# Editing a nanobody against a plasmid stabilization protein

The target is a plasmid stabilization protein from the Bacteroidota/Chlorobiota group.

Target sequence: MYSIEVKKSALKELAQITLPYSRKIVEAIDNLATNPRPEGVKKLKGEEAFRIRVADYRIIYTIEDVIKIVEVQRIRHRKDAYKG

Starting nanobody, numbered sequentially along the chain: QVQLQESGGGLVAAGGSLRLSCAASGNTISTYLVGWYRQAPGKERELVASISSRGRTNYADSVKGRFTISRDNAKNTVYLAMASLKPEDTAVYYCAALKTSLQEWPPGMDPLADYWGQGTQVTVSS

This is the structural model for those sequences.
Amino acid sequence: MYSIEVKKSALKELAQITLPYSRKIVEAIDNLATNPRPEGVKKLKGEEAFRIRVADYRIIYTIEDVIKIVEVQRIRHRKDAYKG
Amino acid sequence: QVQLQESGGGLVAAGGSLRLSCAASGNTISTYLVGWYRQAPGKERELVASISSRGRTNYADSVKGRFTISRDNAKNTVYLAMASLKPEDTAVYYCAALKTSLQEWPPGMDPLADYWGQGTQVTVSS
């Protein structure tokens, strides 16, 4: 299993999201511990990061396979991320 | 279903110590992120400390160096050791559990909790 880390800035972003979406996002992040590259994941161009979607939100994270760490970098609403 | 029961509250003089217990029943909380919240009259509920399923601890700035959170999974219990207590620590203390592998309770995200205890009163006199 991978260890899940969340950047402080991403944790603050999560704190601004209300139920039920905040719970769905936490569940999606939790699933990364057992499957860091789930169905529908995309590798981002221009940075060493991956993106998954949860409703209208995007979760951007990095994977360190050698030490088995997933780190959530940012959580953005689709309307706030109009440039990939 | 998990049920959480706090104990160990009471009246204590400033500078004193207390140890709160959050005992879980119904199922194990070993895979849960557990937090202690407190709420003083007329104030918003605030996260005091949390401990992840892997043992990572986090503290509010107001209690760092004075409070220690720990867990004993064999007893299905989480503790909050409170030292150097101040009158401003007076509050009802609640434990809460969230099933997650996150290492830190998101600030202001008490609505995420899966389970809450009923609370235990801590009163610190001058």
């Amino acid at each position: 299993m991978y260890s899940i880390e969340v950047k402080k800035s991403a944790l603050k972003e999560l704190a601004q999201i209300t139920l039920p979406y905040s719970r769905k996002i936490v569940e999606a992040i939790d699933n990364l511990a057992t499957n860091p590259r789930p169905e529908g994941v995309k590798k981002l161009k221009g940075e060493e990061a991956f993106r998954i979607r949860v409703a209208d939100y995007r979760i951007i994270y990095t994977i360190e396979d050698v030490i088995k760490i997933v780190e959530v970098q940012r959580i953005r609403h689709r309307k706030d991320a109009y440039k990939g | 279903q998990v049920q959480l029961q706090e104990s160990g509250g009471g009246l204590v003089a400033a500078g004193g110590s207390l140890r709160l217990s959050c005992a879980a029943s119904g199922n194990t909380i070993s895979t849960y992120l557990v937090g202690w919240y407190r709420q003083a009259p007329g104030k918003e509920r605030e996260l005091v400390a949390s401990i992840s399923s892997r043992g990572r601890t986090n503290y509010a700035d107001s209690v760092k160096g004075r409070f220690t959170i720990s867990r004993d999974n064999a007893k299905n219990t989480v503790y909050l050791a409170m030292a150097s207590l101040k009158p401003e620590d007076t509050a009802v203390y609640y434990c809460a559990a969230l099933k997650t592998s996150l290492q830190e309770w998101p600030p202001g995200m008490d609505p995420l909790a899966d389970y809450w205890g009923q609370g235990t009163q801590v009163t610190v006199s001058s």

All structures here are computed, and each outcome comes from comparing predicted interfaces rather than from measurement.

## CDR3 against the target's helices

The first variant makes the binder edits K99W, T100I and L112Q. Lys99 grazes target Asp30, and Thr100 hydrogen-bonds to it. Binder Leu112 lies against target Ser22 and Arg23, with a backbone hydrogen bond to the latter. The edits are predicted to destabilize the complex severely. No reliable pose emerges, so the cause is unclear.

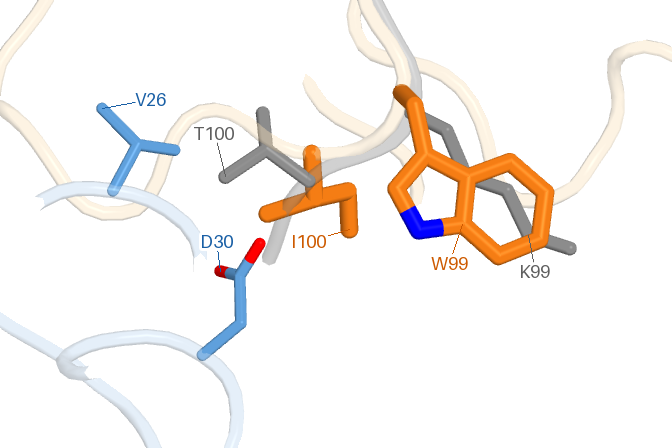
K99W and T100I overlaid on the earlier pose, with old side chains gray, new ones orange, and target Val26 and Asp30 blue. Each close-up shows one of several predicted models, with close polar atoms joined by dashes; the text counts only contacts that most of the models share.

Next come N58S, L98P and L102F. Binder Asn58 and Leu98 skim target Lys8 and Arg23 respectively, while Leu102 rests on target Val26. The modelled interaction gets far weaker. The binder's placement becomes uncertain; proline may distort CDR3, or phenylalanine may crowd the interface.

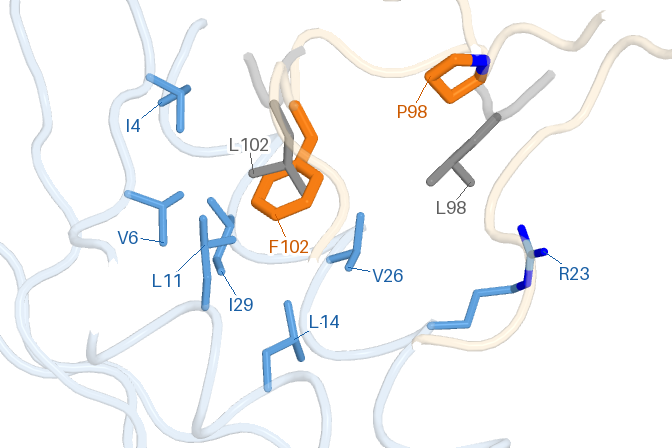
L102F and L98P with target Ile4, Val6, Leu11, Leu14, Arg23, Val26 and Ile29.

P106T replaces a proline nestled against target Leu11 and Leu14. The result is a large predicted loss, with no dependable pose. Proline's ring probably both shapes the loop and suits these leucines better than polar threonine does.

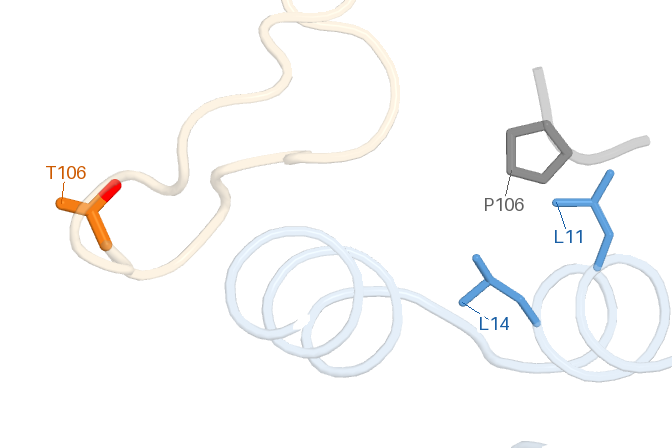
P106T overlaid on the earlier pose, beside target Leu11 and Leu14.

P107I changes the neighbouring proline, which contacts target Leu11. It is predicted to boost binding, and this variant replaces the starting sequence as the working design. Ile107 only brushes target Ala15, but binder Trp105, Pro106 and Met109 gain contacts with target Val26, Ala15 and Leu14 respectively. Meanwhile, Ser101 loses a hydrogen bond to target Asp30, Glu104 its salt bridge to target Lys8, and Leu112 its contact with target Ser22. Removing proline's constraint may let the loop resettle against the nonpolar surface.

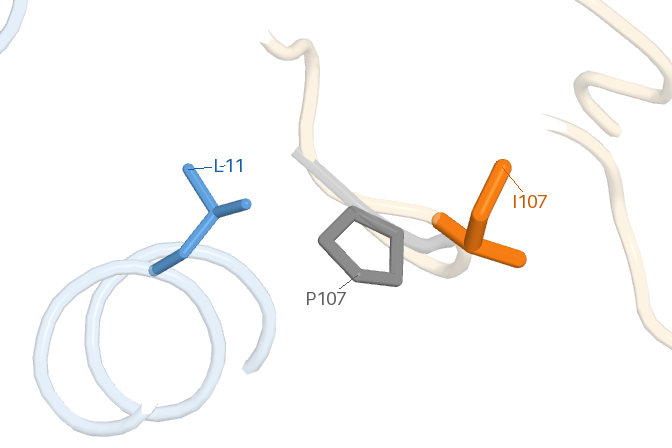
P107I beside target Leu11.

## Around target Asp30 and its nonpolar neighbours

R54E, S101P and G108P come together. Binder Arg54 and Gly108 lightly touch target Ser3 and Ala15 respectively, and Ser101's backbone hydrogen-bonds to target Asp30. The combination is predicted to be very damaging. No convincing pose results. One possible reason is that proline lacks the backbone NH needed to donate a hydrogen bond.

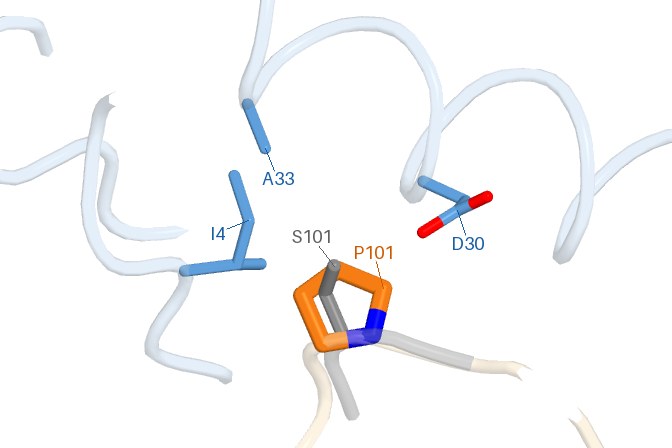
S101P with target Ile4, Asp30 and Ala33.

Another variant carries R56T, T100I and D110R. Arg56 forms a salt bridge with target Glu5, Thr100 hydrogen-bonds to target Asp30, and Asp110 leans on target Leu19 and hydrogen-bonds to its backbone. These edits are predicted to diminish binding sharply. Thr56 has no stable contact, and Arg110 merely grazes target Thr18. Ile100 meets target Val26 and Asp30, and Ser101 regains its lost hydrogen bond, but the missing polar links probably matter more.

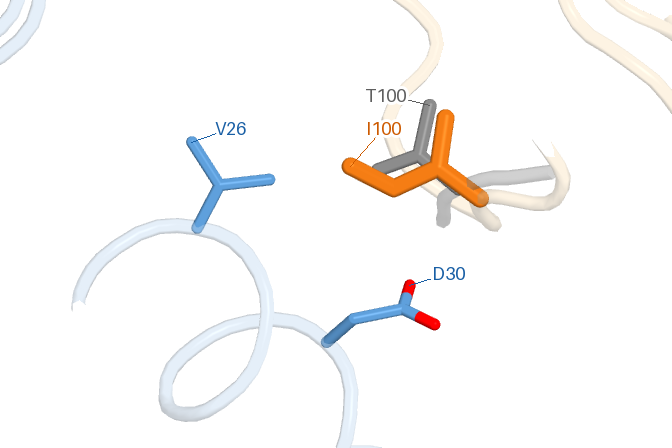
T100I with target Val26 and Asp30.

T100H, I107G and L112T alter, respectively, the residues that hydrogen-bond to target Asp30, brush target Ala15 and lie against target Arg23. A large predicted loss follows, without a trustworthy pose. Glycine may loosen the loop, though its effect is not isolated.

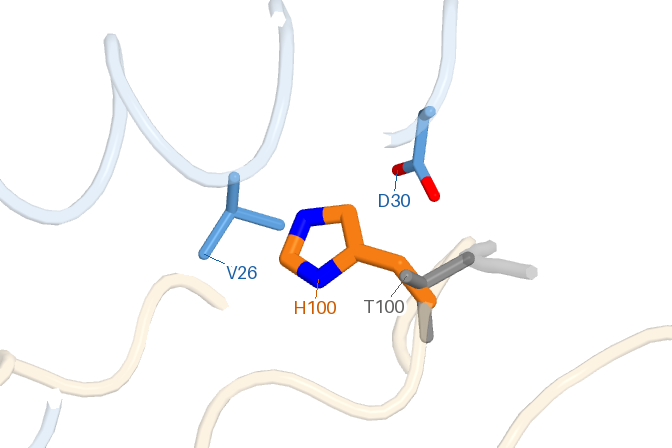
T100H overlaid on the earlier pose, beside target Val26 and Asp30.

The next edits are S101G, L102V and D110S. Ser101's backbone bonds to target Asp30, Leu102 now sits against target Ile29, and Asp110 holds target Leu19. The modelled interaction becomes much weaker. Gly101 keeps the backbone bond, Val102 shifts to target Val6, and Ser110 has no lasting contact. Binder Trp105 and Met109 leave target Val26 and Ser22 respectively, although Leu112 recovers target Ser22. Poorer packing along the loop is a plausible cause.

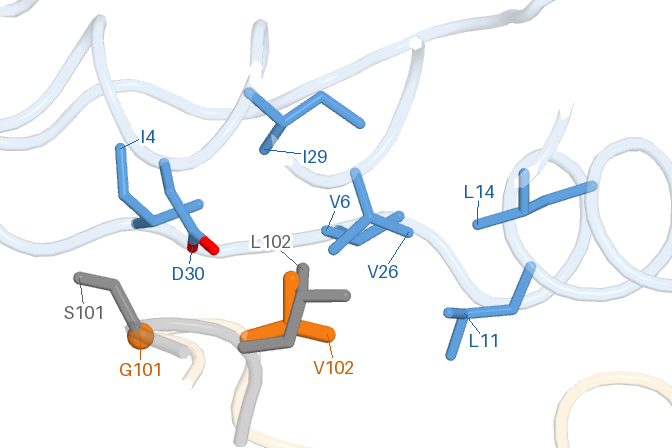
L102V and S101G with target Ile4, Val6, Leu11, Leu14, Val26, Ile29 and Asp30.

L102V then appears alone, shortening the side chain that meets target Ile29. It is predicted to destabilize the complex greatly. Val102 again touches target Val6 instead. This edit could therefore account for the previous loss by itself, probably because valine, which branches close to the backbone, cannot fill leucine's space.

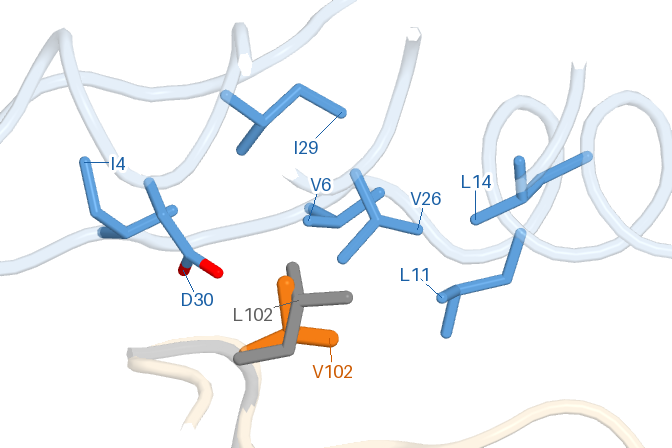
L102V with target Ile4, Val6, Leu11, Leu14, Val26, Ile29 and Asp30.

T100R, L102W and P106W all enlarge side chains. Thr100 bonds to target Asp30, Leu102 meets target Ile29, and Pro106 covers target Leu11, Leu14 and Ala15. The predicted loss is severe. The binder cannot be placed reliably, perhaps because these sites lack room for such bulk.

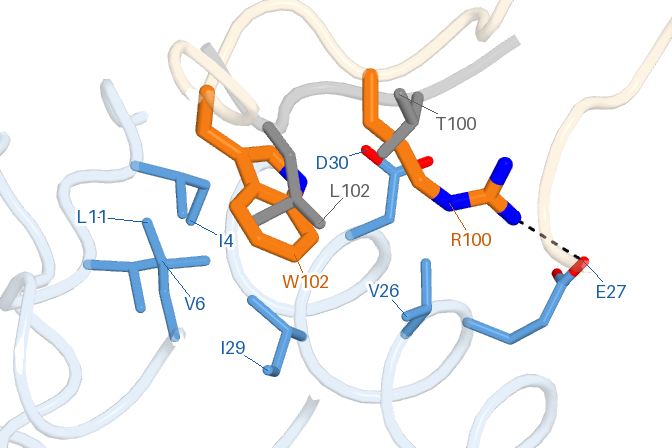
L102W and T100R with target Ile4, Val6, Leu11, Val26, Glu27, Ile29 and Asp30.

T100R returns with P106A and L112W. Binder Thr100 and Pro106 have the contacts just described, and Leu112 rests on target Arg23. The set is predicted to be highly damaging. With no credible pose, contacts cannot explain why.

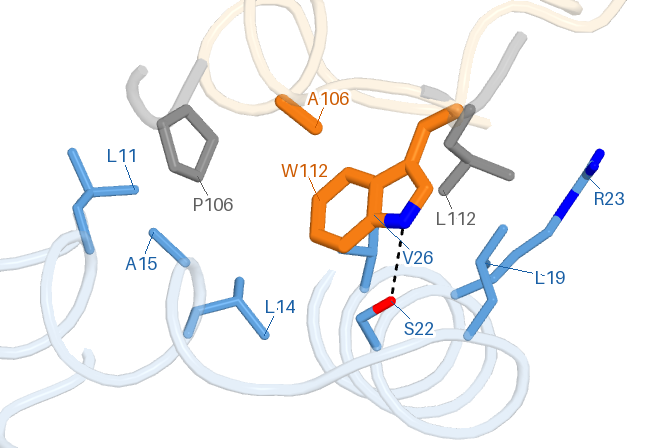
L112W and P106A with target Leu11, Leu14, Ala15, Leu19, Ser22, Arg23 and Val26.

T100R is next combined with W105M and P111F. Alongside Thr100's bond to target Asp30, Trp105 contacts target Val26 and Pro111 skims target Leu19. The variant is predicted to diminish binding greatly, and its pose is uncertain. Arginine might seem a natural partner for aspartate, but it may be too long here; its companion edits leave that unproven.

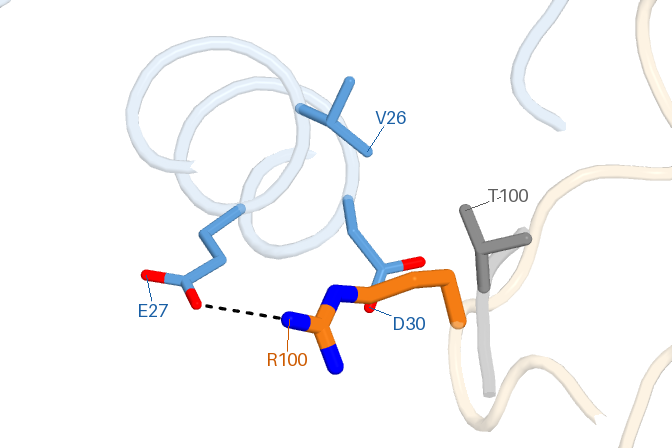
T100R with target Val26, Glu27 and Asp30.

## The target's Leu19 loop and flanking helices

S101K, M109L and P111E follow. Ser101's backbone bonds to target Asp30, Met109 spans target Leu14, Ala15 and Ser22, and Pro111 grazes target Leu19. Together the edits are predicted to stabilize the complex, and all join P107I in the working design.

Lys101 keeps the backbone bond and lies against target Met1, Asp30 and Ala33. Leu109 retains methionine's partners, and Glu111 settles onto target Leu19. Glu104 regains its salt bridge with target Lys8, while Leu112 recovers target Ser22 and its backbone bond to target Arg23. In exchange, Trp105 leaves target Val26, Pro106 leaves target Ala15, and Asp110 loses its bond to target Leu19. Broader packing and restored polar links may explain the gain, but no single edit can take the credit.

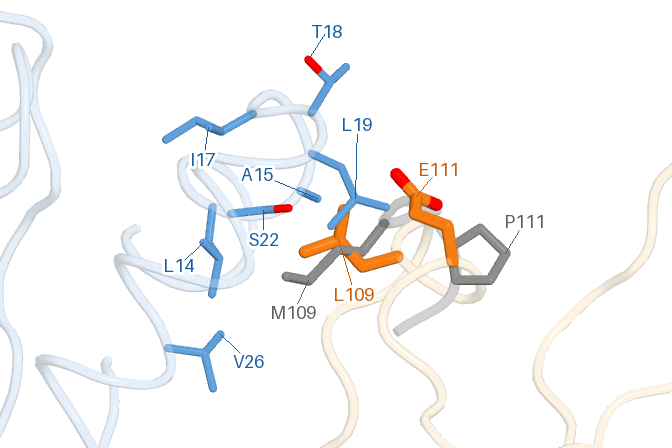
M109L and P111E with target Leu14, Ala15, Ile17, Thr18, Leu19, Ser22 and Val26.

K99R swaps a lysine that scarcely reaches target Asp30. It is predicted to be tolerated, with essentially no change, and is not kept. Arg99 makes the same marginal contact, suggesting that either positive side chain serves at this edge.

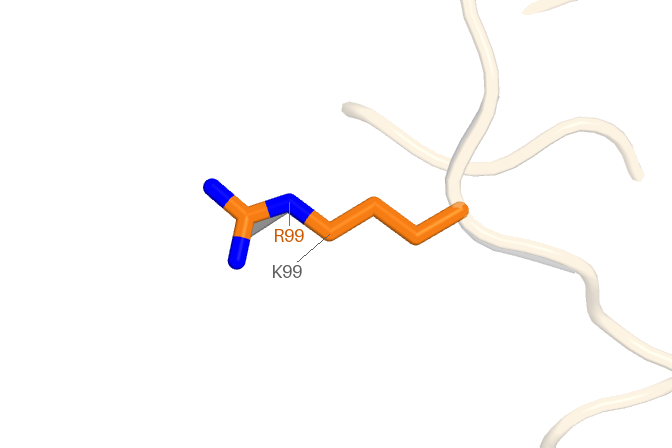
K99R, with no target residue close enough to draw.

T100V, K101R and E104T alter polar contacts. Thr100 and Lys101 bond to target Asp30, Lys101 also meets target Met1 and Ala33, and Glu104 pairs with target Lys8 while touching target Leu11. The modelled interaction gets far weaker. Val100 and Thr104 keep only packing, against target Asp30 and Leu11 respectively, and Leu102 leaves target Val26. Arg101 loses target Met1 but adds a salt bridge and hydrogen bonding to target Asp30. Binder Leu102 and Gln103 also engage the target strand at Ile4 and Glu5. These additions apparently cannot replace the original contacts.

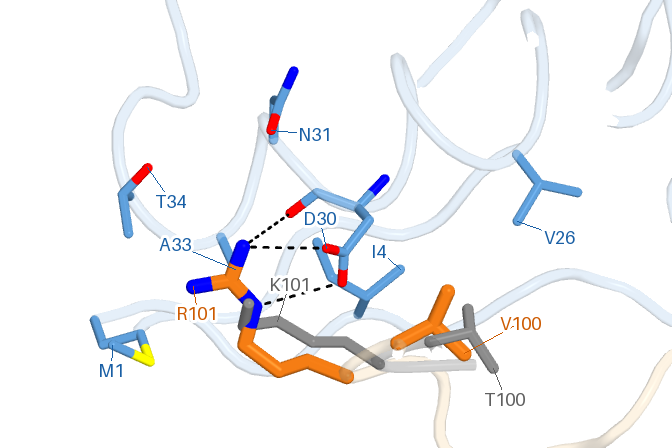
K101R and T100V with target Met1, Ile4, Val26, Asp30, Asn31, Ala33 and Thr34.

L109I moves the branch point of the side chain spanning target Leu14, Ala15 and Ser22. This is predicted to diminish binding. Ile109 keeps the other partners but misses target Ser22. Both methionine and leucine reach that serine, so shape probably matters as well as hydrophobicity.

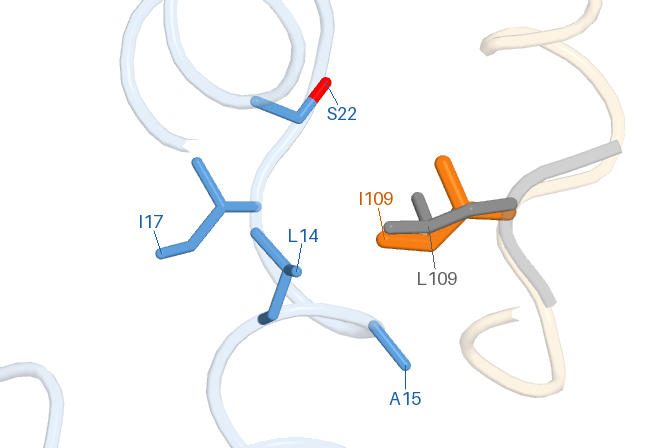
L109I with target Leu14, Ala15, Ile17 and Ser22.

T100A, K101A and L112V trim the threonine and lysine bonded to target Asp30, and the leucine on target Ser22 and Arg23. The outcome is a large predicted loss. Val112 preserves leucine's contacts, but Ala100 touches target Asp30 without a hydrogen bond. Ala101 keeps its backbone bond while trading lysine's packing for target Ile4. Arg54 gains packing against target Ser3, and Leu102 leaves target Val26. A poorer fit around target Asp30 is a likely contributor.

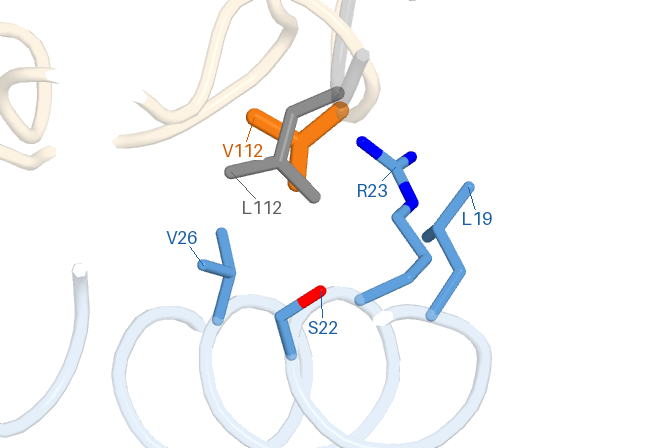
L112V with target Leu19, Ser22, Arg23 and Val26.

## The whole interface

The best design carries S101K, P107I, M109L and P111E. Its interface is confidently modelled, and the predicted gain over the start is large.

Final sequence: QVQLQESGGGLVAAGGSLRLSCAASGNTISTYLVGWYRQAPGKERELVASISSRGRTNYADSVKGRFTISRDNAKNTVYLAMASLKPEDTAVYYCAALKTKLQEWPIGLDELADYWGQGTQVTVSS

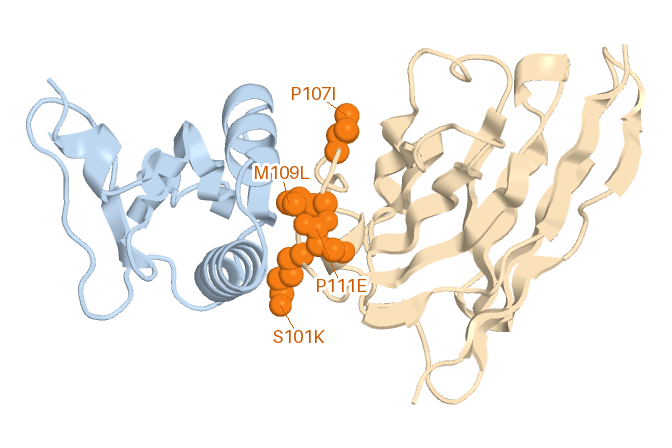
The final complex, with target pale blue, binder pale orange, and side chains changed from the start as orange spheres.

The predictions favor a CDR3 that fits nonpolar side chains closely against the target's helices. Single edits give the clearest support: leucine at binder position 102 near target Val26, proline at 106 on target Leu11 and Leu14, isoleucine over proline at 107, and leucine at 109 reaching target Ser22.

Around this core, the favored design offers Thr100's hydroxyl and Lys101's backbone to target Asp30, Glu111 to target Leu19, and Leu112 to target Ser22 and Arg23. Binder Arg56, Glu104 and Asp114 complement the charges of target Glu5, Lys8 and Arg23 respectively, and Arg54 hydrogen-bonds to target Ser3. None of these positions is tested alone.

The predictions argue against Val102, Thr106 and Ile109 in the binder. More tentatively, since the edits come in groups, they also disfavor replacing Thr100, placing proline at 101, or putting bulky aromatics at 102, 106 or 112.